The target is the His-Xaa-Ser system protein HxsD from Bradyrhizobium: MSIGVSGRPAPESDCANQLIEIDTTLHPVSAVQRTCYAVAGMAVFEISREADCLSLRVTPREGQRLDDVLDRLKTSLIDFTLREEIEARTQGLRELIWQTAFAEVRGRGL

The starting antibody Fv, numbered sequentially along each chain, is: VH: EVQLVESGGGLVQPGGSLRLSCAASGFSFRRYSMSWVRQAPGKGPEWVANIYSDEGETHYVDSVKGRFTISRDNAKNSLYLQMNSLRAEDTAVYYCARLLILFRLFNYWGQGTLVTVSS VL: DIQMTQSPSSLSASVGDRVTVTCRASEFKIYSVNWYQQKPGKAPKVLIYATLLLASGVPSRFSGSGSGTDFTLTISSLQPEDFATYYCQQAFSISTTFGQGTKLEIK

Predicted starting complex, target first:
Amino acid sequence: MSIGVSGRPAPESDCANQLIEIDTTLHPVSAVQRTCYAVAGMAVFEISREADCLSLRVTPREGQRLDDVLDRLKTSLIDFTLREEIEARTQGLRELIWQTAFAEVRGRGL
Amino acid sequence: EVQLVESGGGLVQPGGSLRLSCAASGFSFRRYSMSWVRQAPGKGPEWVANIYSDEGETHYVDSVKGRFTISRDNAKNSLYLQMNSLRAEDTAVYYCARLLILFRLFNYWGQGTLVTVSS
Amino acid sequence: DIQMTQSPSSLSASVGDRVTVTCRASEFKIYSVNWYQQKPGKAPKVLIYATLLLASGVPSRFSGSGSGTDFTLTISSLQPEDFATYYCQQAFSISTTFGQGTKLEIK
């Protein structure tokens, strides 16, 4: 919780969890969801959304270090973000192929 | 549209104080971590301070610890930097920036406000 | 703190040229850098983050890569609007640091 006009010093020890804000104009929600699923063995994730901000609270499971979880989360998020970009670039062609095939089937059966 | 507008810069003597403000709009300010980043003339940027969205956790570059205080007012969508015991080496353009902590990315910057510390 | 050293300090090139800017970290343990473009009198603007990801709206002629302590920004076909100063930033530590910049000038 924010206290308004002033912040507080960083804790000297590791936090039990970490809140991460993700700008969904950089990382689609689906890429974040795929990432959380891929990393679920290492951490519990609490997700909330407001406009273009996806807030992700990352809590390591017993025996996991927060730094290790964040490193894996970064790697996975890069991978799924790139994958989503490729899928988006080819989506129009896939839909055209589907619409063409569907129209041909309807014409014959209708 | 994301907008960050700094104010409060000016000429100040060594040992003096100055308070910078940054007005934010076009995004959910309370949800994002924020930073001050400065740039001395002819030099690269230098990170100064962070304030996280989560409970207002703060961090400072070593050269300003104990002299500068970052703060925020979510009700006013405003970020602040209180600068005390100013030195000539603090002379720079000061930028308000939105921080994405996962990759430590400053993805939006204001236009900056000039602070000059000179006798 | 981790120092980031950019090379070259300045570079002259023509429209259409392929341009490469490098950034070297003082310590082997950094994993990613961010790249920013800055035009005179303006704030820096993010181009690339996490070494290789393009920020929203950044043209595909920009790309990034990295290996060990060496990171690169490449512009595949230089456009008139690309003449600017470019900065790298190490994203490893909370005490993040920037390179000193590479100024890209019209030949």
């Amino acid at each position: 919780m924010s206290i308004g006009v002033s912040g507080r010093p960083a804790p000297e020890s590791d936090c039990a969890n970490q809140l991460i804000e993700i700008d969904t104009t950089l990382h689609p929600v689906s890429a974040v969801q795929r990432t959380c699923y891929a990393v679920a063995g290492m951490a519990v994730f609490e997700i909330s959304r407001e406009a273009d901000c996806l807030s992700l609270r990352v809590t390591p499971r017993e025996g996991q270090r927060l730094d290790d979880v964040l490193d894996r989360l970064k790697t996975s998020l890069i991978d799924f973000t790139l994958r989503e970009e490729i899928e988006a670039r080819t989506q129009g062609l896939r839909e055209l192929i589907w619409q063409t095939a569907f129209a041909e089937v309807r014409g014959r059966g209708l | 549209e994301v907008q960050l507008v700094e104010s409060g810069g000016g000429l100040v003597q060594p040992g003096g104080s100055l308070r910078l403000s940054c007005a934010a709009s076009g995004f959910s300010f309370r949800r994002y971590s924020m930073s001050w980043v400065r740039q001395a003339p002819g030099k690269g940027p230098e990170w100064v301070a962070n304030i996280y969205s989560d409970e207002g956790e703060t961090h400072y570059v070593d050269s300003v610890k104990g002299r500068f205080t970052i703060s925020r007012d979510n009700a006013k969508n405003s970020l602040y930097l209180q600068m005390n015991s100013l030195r000539a080496e603090d002379t720079a353009v000061y930028y308000c920036a939105r921080l994405l902590i996962l990759f430590r990315l400053f993805n939006y910057w204001g236009q900056g406000t000039l602070v000059t510390v000179s006798s | 703190d981790i120092q980031m050293t950019q090379s070259p300090s300045s570079l002259s090139a023509s429209v259409g040229d392929r341009v490469t800017v490098t950034c070297r970290a003082s310590e082997f343990k950094i994993y990613s850098v961010n790249w920013y473009q800055q035009k005179p009198g303006k704030a820096p603007k993010v181009l690339i983050y996490a070494t290789l990801l393009l920020a929203s709206g950044v043209p595909s002629r920009f790309s990034g890569s990295g290996s060990g302590t060496d990171f690169t920004l490449t512009i595949s076909s230089l456009q008139p609007e690309d003449f600017a100063t470019y900065y790298c930033q190490q994203a490893f530590s909370i005490s993040t640091t920037f390179g000193q910049g590479t100024k890209l000038e019209i030949k």

All structures and binding effects described here come from computed models of the complex, and none is measured.

## Variant 1: VH leucine 102 to tyrosine

With VH leucine 102 changed to tyrosine, the binder likely ranks far below the parent in predicted binding. Leu102, in CDR-H3, rests against target Ile20 and Lys74, whereas the variant cannot be placed reliably on the target. The longer, rigid ring may not fit there, but without a trustworthy structure that remains a guess.

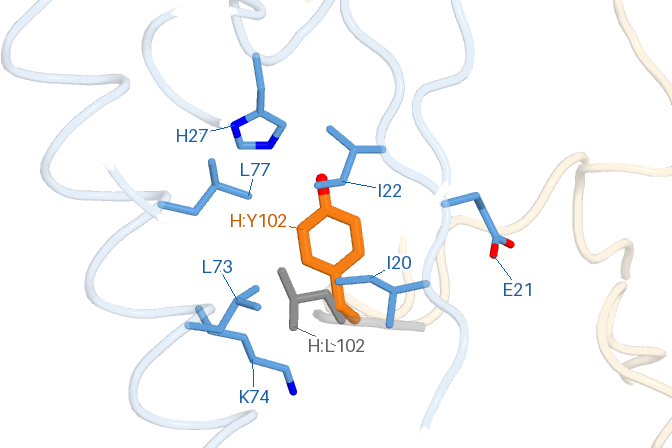
VH leucine 102 to tyrosine, with the old side chain gray, the new one orange and target residues, including Ile20 and Lys74, blue. These views use one predicted model apiece and draw its polar contacts as dashes; some don't hold up in repeat predictions, and the text doesn't count them.

## Variant 2: VH asparagine 107 to glycine

Against the parent, VH asparagine 107 to glycine is predicted to make a poorer binder. This CDR-H3 amide forms a hydrogen bond with target Asp23, and glycine has no side chain to replace it. VH Leu100 gains contact with target Glu21, apparently too little to compensate.

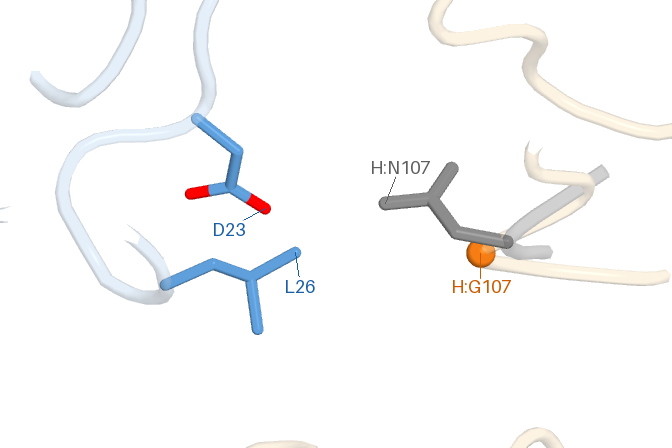
VH asparagine 107 to glycine, beside target Asp23 and Leu26.

## Variant 3: VH tyrosine 32 to glycine

The computed outcome of VH tyrosine 32 to glycine is negative for binding. In the parent, this CDR-H1 ring lies against target Glu21 and Cys53, while glycine only grazes Glu21. A flat aromatic ring can cover considerable surface, and losing that cover probably explains the decline.

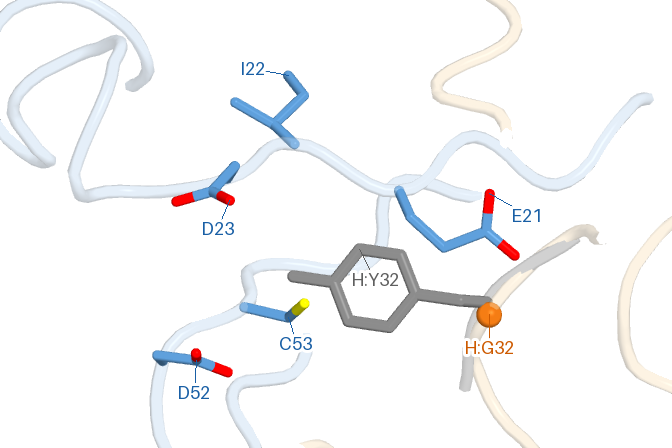
VH tyrosine 32 to glycine, near target Glu21, Asp23 and Cys53.

## Variant 4: VL isoleucine 30 to lysine

Calculations indicate that VL isoleucine 30 to lysine favors complex formation. Neither residue at this CDR-L1 position keeps a stable contact with the target, so the effect seems indirect. VH Phe103 gains packing against target His27 and Leu77. That may outweigh a lost hydrogen bond from VL Tyr49 to the target's Leu26 backbone and the approach of two positive charges, VL Lys29 and target Lys74. This variant becomes the parent.

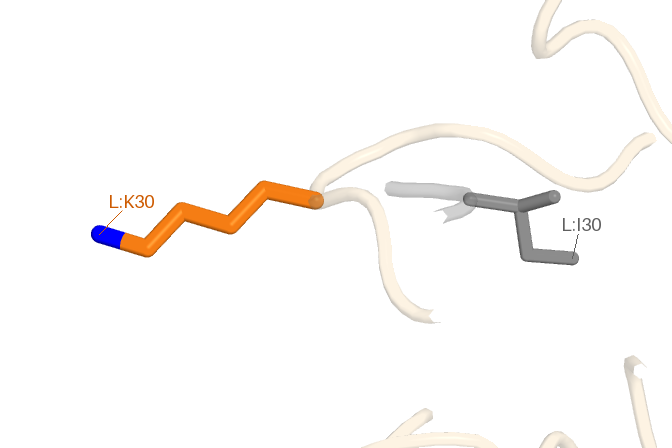
VL isoleucine 30 to lysine, with the old binder overlaid on the new pose and no target residue near enough to draw.

## Variant 5: VH serine 53 to glycine

With VH serine 53 changed to glycine, the binder is expected to rank below the parent. The CDR-H2 serine only brushes target Leu19 and Glu21, and glycine loses even that. Such faint contacts hardly explain the result, though glycine's greater backbone freedom might loosen the loop.

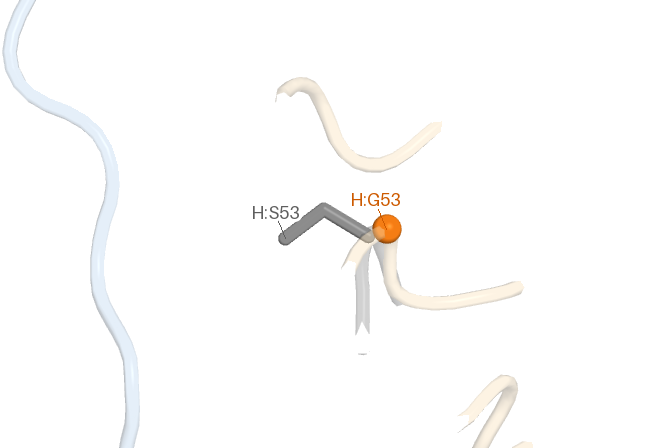
VH serine 53 to glycine, with the old binder superposed on the new pose and no target residue close enough to show.

## Variant 6: VH tyrosine 32 to asparagine

VH tyrosine 32 to asparagine is predicted to leave a weaker binder than the parent. Asparagine makes only glancing contact with target Glu21 and Cys53, where tyrosine fits snugly. As with glycine, the likely problem is too little bulk, which a polar amide does not remedy.

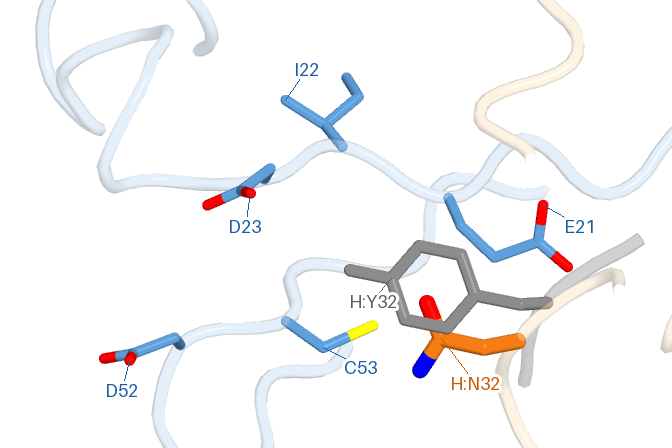
VH tyrosine 32 to asparagine, with target Glu21, Asp52 and Cys53.

## Variant 7: VH glutamate 57 to serine

For VH glutamate 57 to serine, computed binding is about level with the parent. This CDR-H2 glutamate skims target Arg8, Pro11 and Gln18, and serine retains only a light touch on Arg8. Nearby opposite charges need not form a useful salt bridge, and this pair seems to contribute little. The parent keeps glutamate.

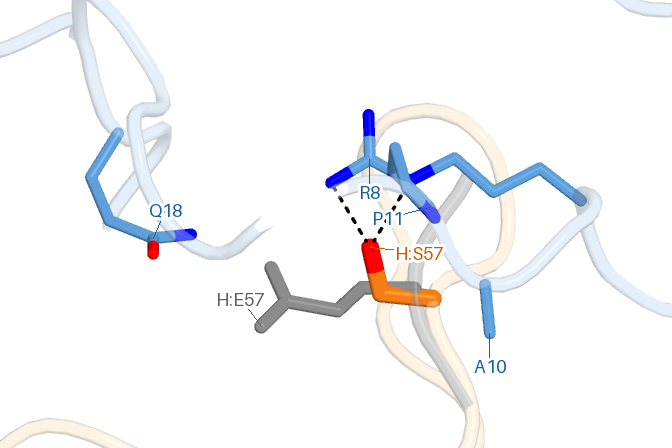
VH glutamate 57 to serine, near target Arg8, Pro11 and Gln18.

## Variant 8: VH aspartate 54 to tryptophan

The models indicate that VH aspartate 54 to tryptophan disfavors the complex. In CDR-H2, aspartate touches target Leu19 and forms a salt bridge with target Arg57. Tryptophan still meets Leu19 but has no charge for the bridge, and VH Ile101 also loses contact with target Gln18. Extra hydrophobic surface appears a poor exchange for this ion pair.

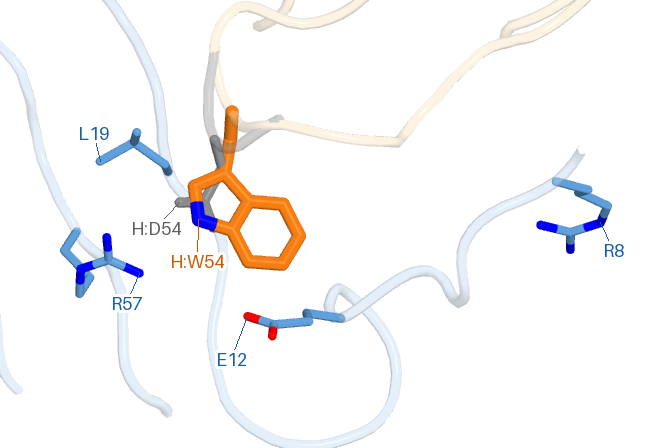
VH aspartate 54 to tryptophan, beside target Leu19 and Arg57.

## Variant 9: VH serine 28 to arginine

With VH serine 28 changed to arginine, the binder likely falls below the parent in modelled binding. The CDR-H1 serine sits against target Glu50 and hydrogen-bonds to it. Arginine stays in contact and substitutes a salt bridge, so the contacts alone do not explain the loss. Immobilizing and partly desolvating a long, charged side chain may cost more than the bridge returns.

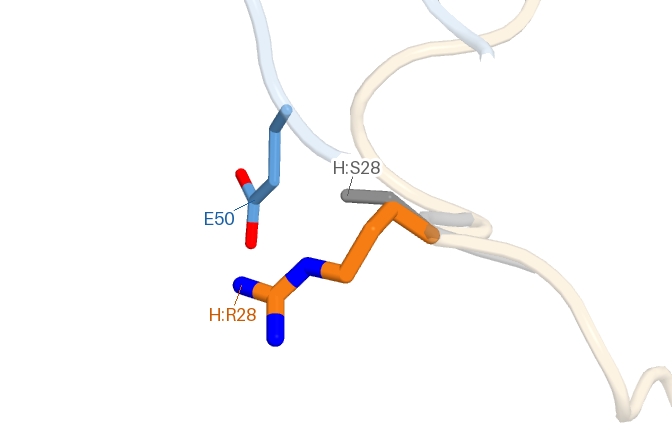
VH serine 28 to arginine, next to target Glu50.

## Variant 10: VH arginine 31 to serine

Against the parent, VH arginine 31 to serine is predicted to give a better binder. The CDR-H1 arginine hydrogen-bonds to target Ser48 and Ser55, lies against Glu50 and Cys53, and forms a salt bridge with Glu50. Serine simply hydrogen-bonds to Glu50 and keeps the Cys53 contact.

Meanwhile, target Glu21 gains a backbone hydrogen bond with VH Ser33 and packing from VH Ile101. The smaller residue may let the loops settle more closely onto that strand. This variant becomes the parent, carrying VL Lys30 with it.

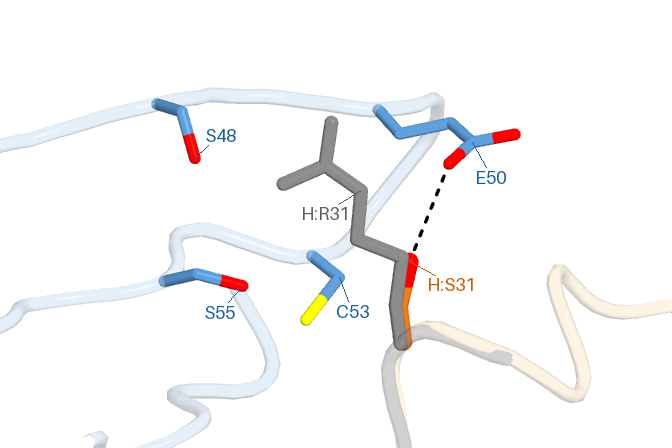
VH arginine 31 to serine, with target Ser48, Glu50, Cys53 and Ser55.

## Variant 11: VH tyrosine 32 to tryptophan

The computed effect of VH tyrosine 32 to tryptophan on binding is roughly neutral. The larger ring keeps target Glu21 and Cys53 and reaches Ile22 and Asp23, while VH Ser53 gains a hydrogen bond to Glu21. However, VH Ser33 and Ile101 lose their backbone hydrogen bonds to Glu21, and Ile101 leaves target Gln18. Gains and losses seem to cancel, and tyrosine stays.

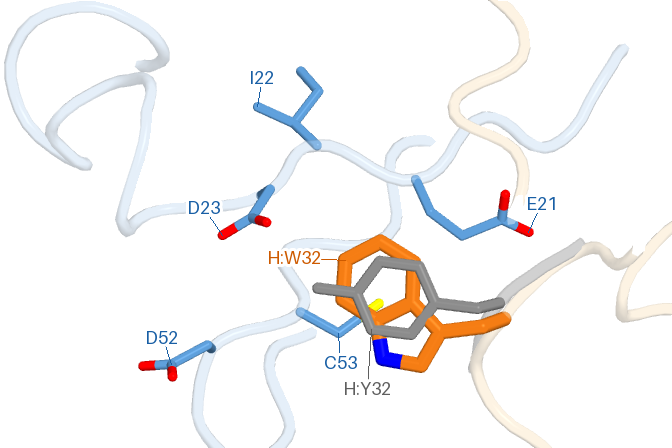
VH tyrosine 32 to tryptophan, beside target Glu21, Ile22, Asp23 and Cys53.

## Variant 12: VH phenylalanine 103 to arginine

Calculations indicate that VH phenylalanine 103 to arginine strongly disfavors complex formation. The CDR-H3 ring nestles among target His27, Lys74, Leu77 and Ile78. Arginine holds only Lys74, adding a hydrogen bond to its backbone, and the binder shifts position. VH Ser53 gains a hydrogen bond to target Glu21, but VH Ile101 loses its grip there, and VL Ser56 loses its bond to target Thr25. A charged group probably suits this largely nonpolar site badly.

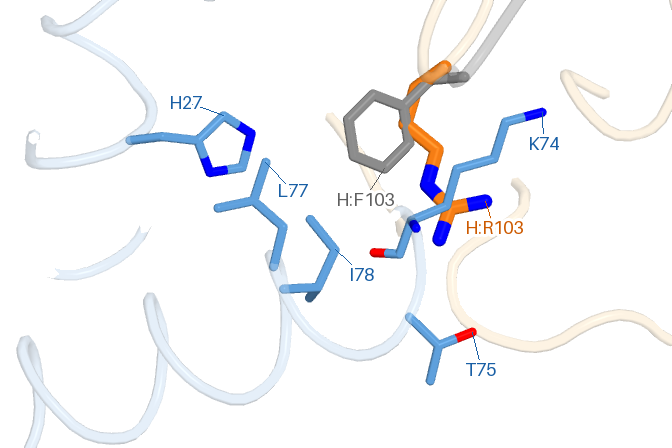
VH phenylalanine 103 to arginine, among target His27, Lys74, Leu77 and Ile78.

## Variant 13: VH arginine 98 to glycine

With VH arginine 98 changed to glycine, the binder is expected to rank beneath the parent. The mutation removes a salt bridge from CDR-H3 to target Asp23, which instead hydrogen-bonds with VH Tyr32 and Tyr108. Tyr32 gives up its packing against target Glu21 and Cys53, and Glu21 loses its bond with VH Ile101 while gaining contact with VH Leu100. Neutral donors seem inadequate substitutes for the positive charge.

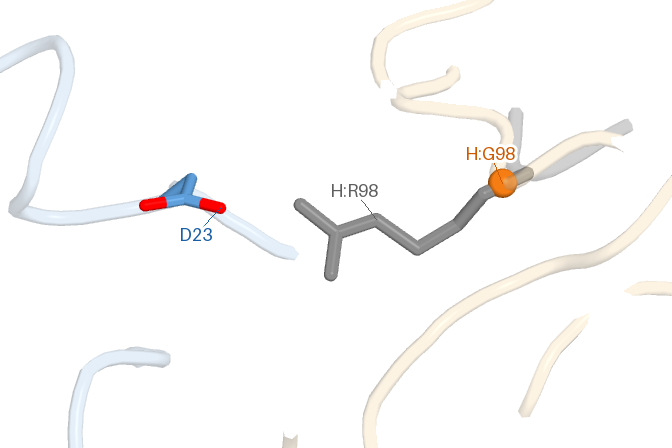
VH arginine 98 to glycine, next to target Asp23.

## Variant 14: VH threonine 58 to asparagine

VH threonine 58 to asparagine is predicted to weaken binding relative to the parent. The CDR-H2 threonine leans on target Gly7, whereas asparagine finds no lasting partner. The salt bridge between VH Asp54 and target Arg57 also disappears. Its loss accompanies a decline in variant 8 too, which strengthens the inference that it matters.

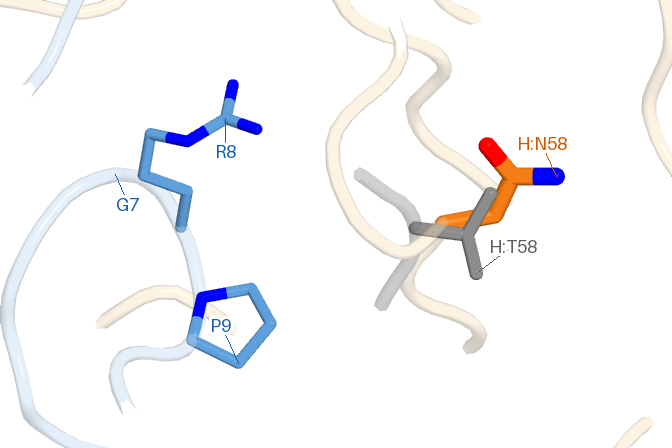
VH threonine 58 to asparagine, near target Gly7, Arg8 and Pro9.

## Variant 15: VL leucine 53 to tryptophan

For VL leucine 53 to tryptophan, the computed outcome is strongly negative for binding. The CDR-L2 leucine meets Ile78 and Leu82 on a helical surface of the target. Tryptophan keeps both and adds Thr81, and VH Ile51 and Thr58 gain contacts with target Gly7 and Arg8, respectively. VH Ile101 loses its packing against target Glu21, which scarcely accounts for so large a drop. The bulky indole may disturb the overall fit.

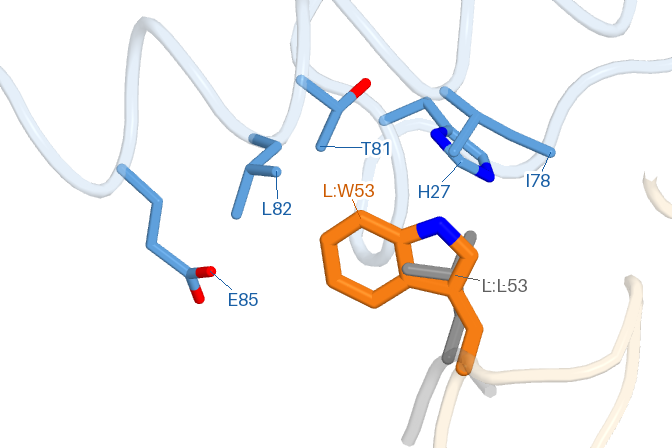
VL leucine 53 to tryptophan, beside target Ile78, Thr81 and Leu82.

## Variant 16: VH phenylalanine 103 to tyrosine

The models indicate that VH phenylalanine 103 to tyrosine greatly disfavors the complex. Tyrosine retains target His27, Lys74 and Ile78 and hydrogen-bonds to the Lys74 backbone, but loses Leu77. VL Tyr49 regains its bond to target Leu26, while VH Ile101 lets go of target Glu21. Arginine at position 103 also sacrifices these Leu77 and Glu21 contacts, suggesting that a longer side chain with a polar tip, even just a hydroxyl, unseats the loop.

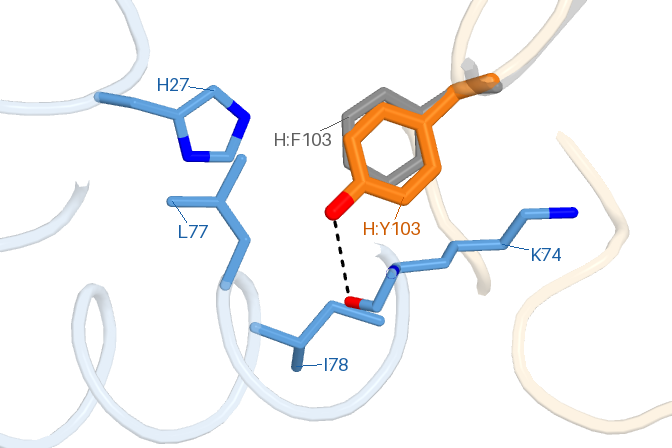
VH phenylalanine 103 to tyrosine, with target His27, Lys74, Leu77 and Ile78.

## The resulting design and the target's preferences

The best design is variant 10, which combines VL isoleucine 30 to lysine with VH arginine 31 to serine. It is predicted to bind better than the starting antibody, and its interface is modelled with confidence.

Its sequence is: VH: EVQLVESGGGLVQPGGSLRLSCAASGFSFRSYSMSWVRQAPGKGPEWVANIYSDEGETHYVDSVKGRFTISRDNAKNSLYLQMNSLRAEDTAVYYCARLLILFRLFNYWGQGTLVTVSS VL: DIQMTQSPSSLSASVGDRVTVTCRASEFKKYSVNWYQQKPGKAPKVLIYATLLLASGVPSRFSGSGSGTDFTLTISSLQPEDFATYYCQQAFSISTTFGQGTKLEIK

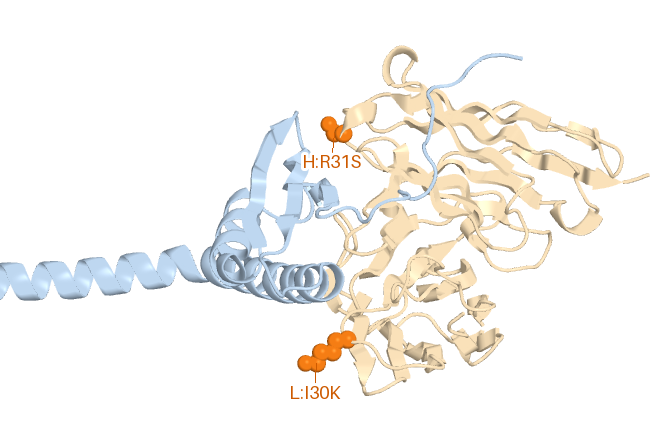
The whole final complex, with the target pale blue, the binder pale orange, and VH Ser31 and VL Lys30 as orange spheres.

The predictions favor closely fitted nonpolar side chains along the target's helical surface: VH Leu102 by Leu73 and Lys74, VH Phe103 by Leu77 and Ile78, and VL Leu53 by Ile78 and Leu82. Larger or more polar replacements here bring the steepest predicted losses.

Among polar contacts, they favor VH Arg98 and Asn107 facing target Asp23, and the negative charge of VH Asp54 facing target Arg57, with VH Ser53 and Thr58 retained in the same loop. VH position 32 calls for an aromatic ring against target Glu21 and Cys53. Near target Glu50, serine does better than arginine at both VH 28 and 31. Lysine is preferred to isoleucine at VL 30, apparently indirectly, while VH 57 accepts glutamate or serine.

The models argue against trimming contact residues to glycine, and against adding bulk or charge merely because it offers another contact.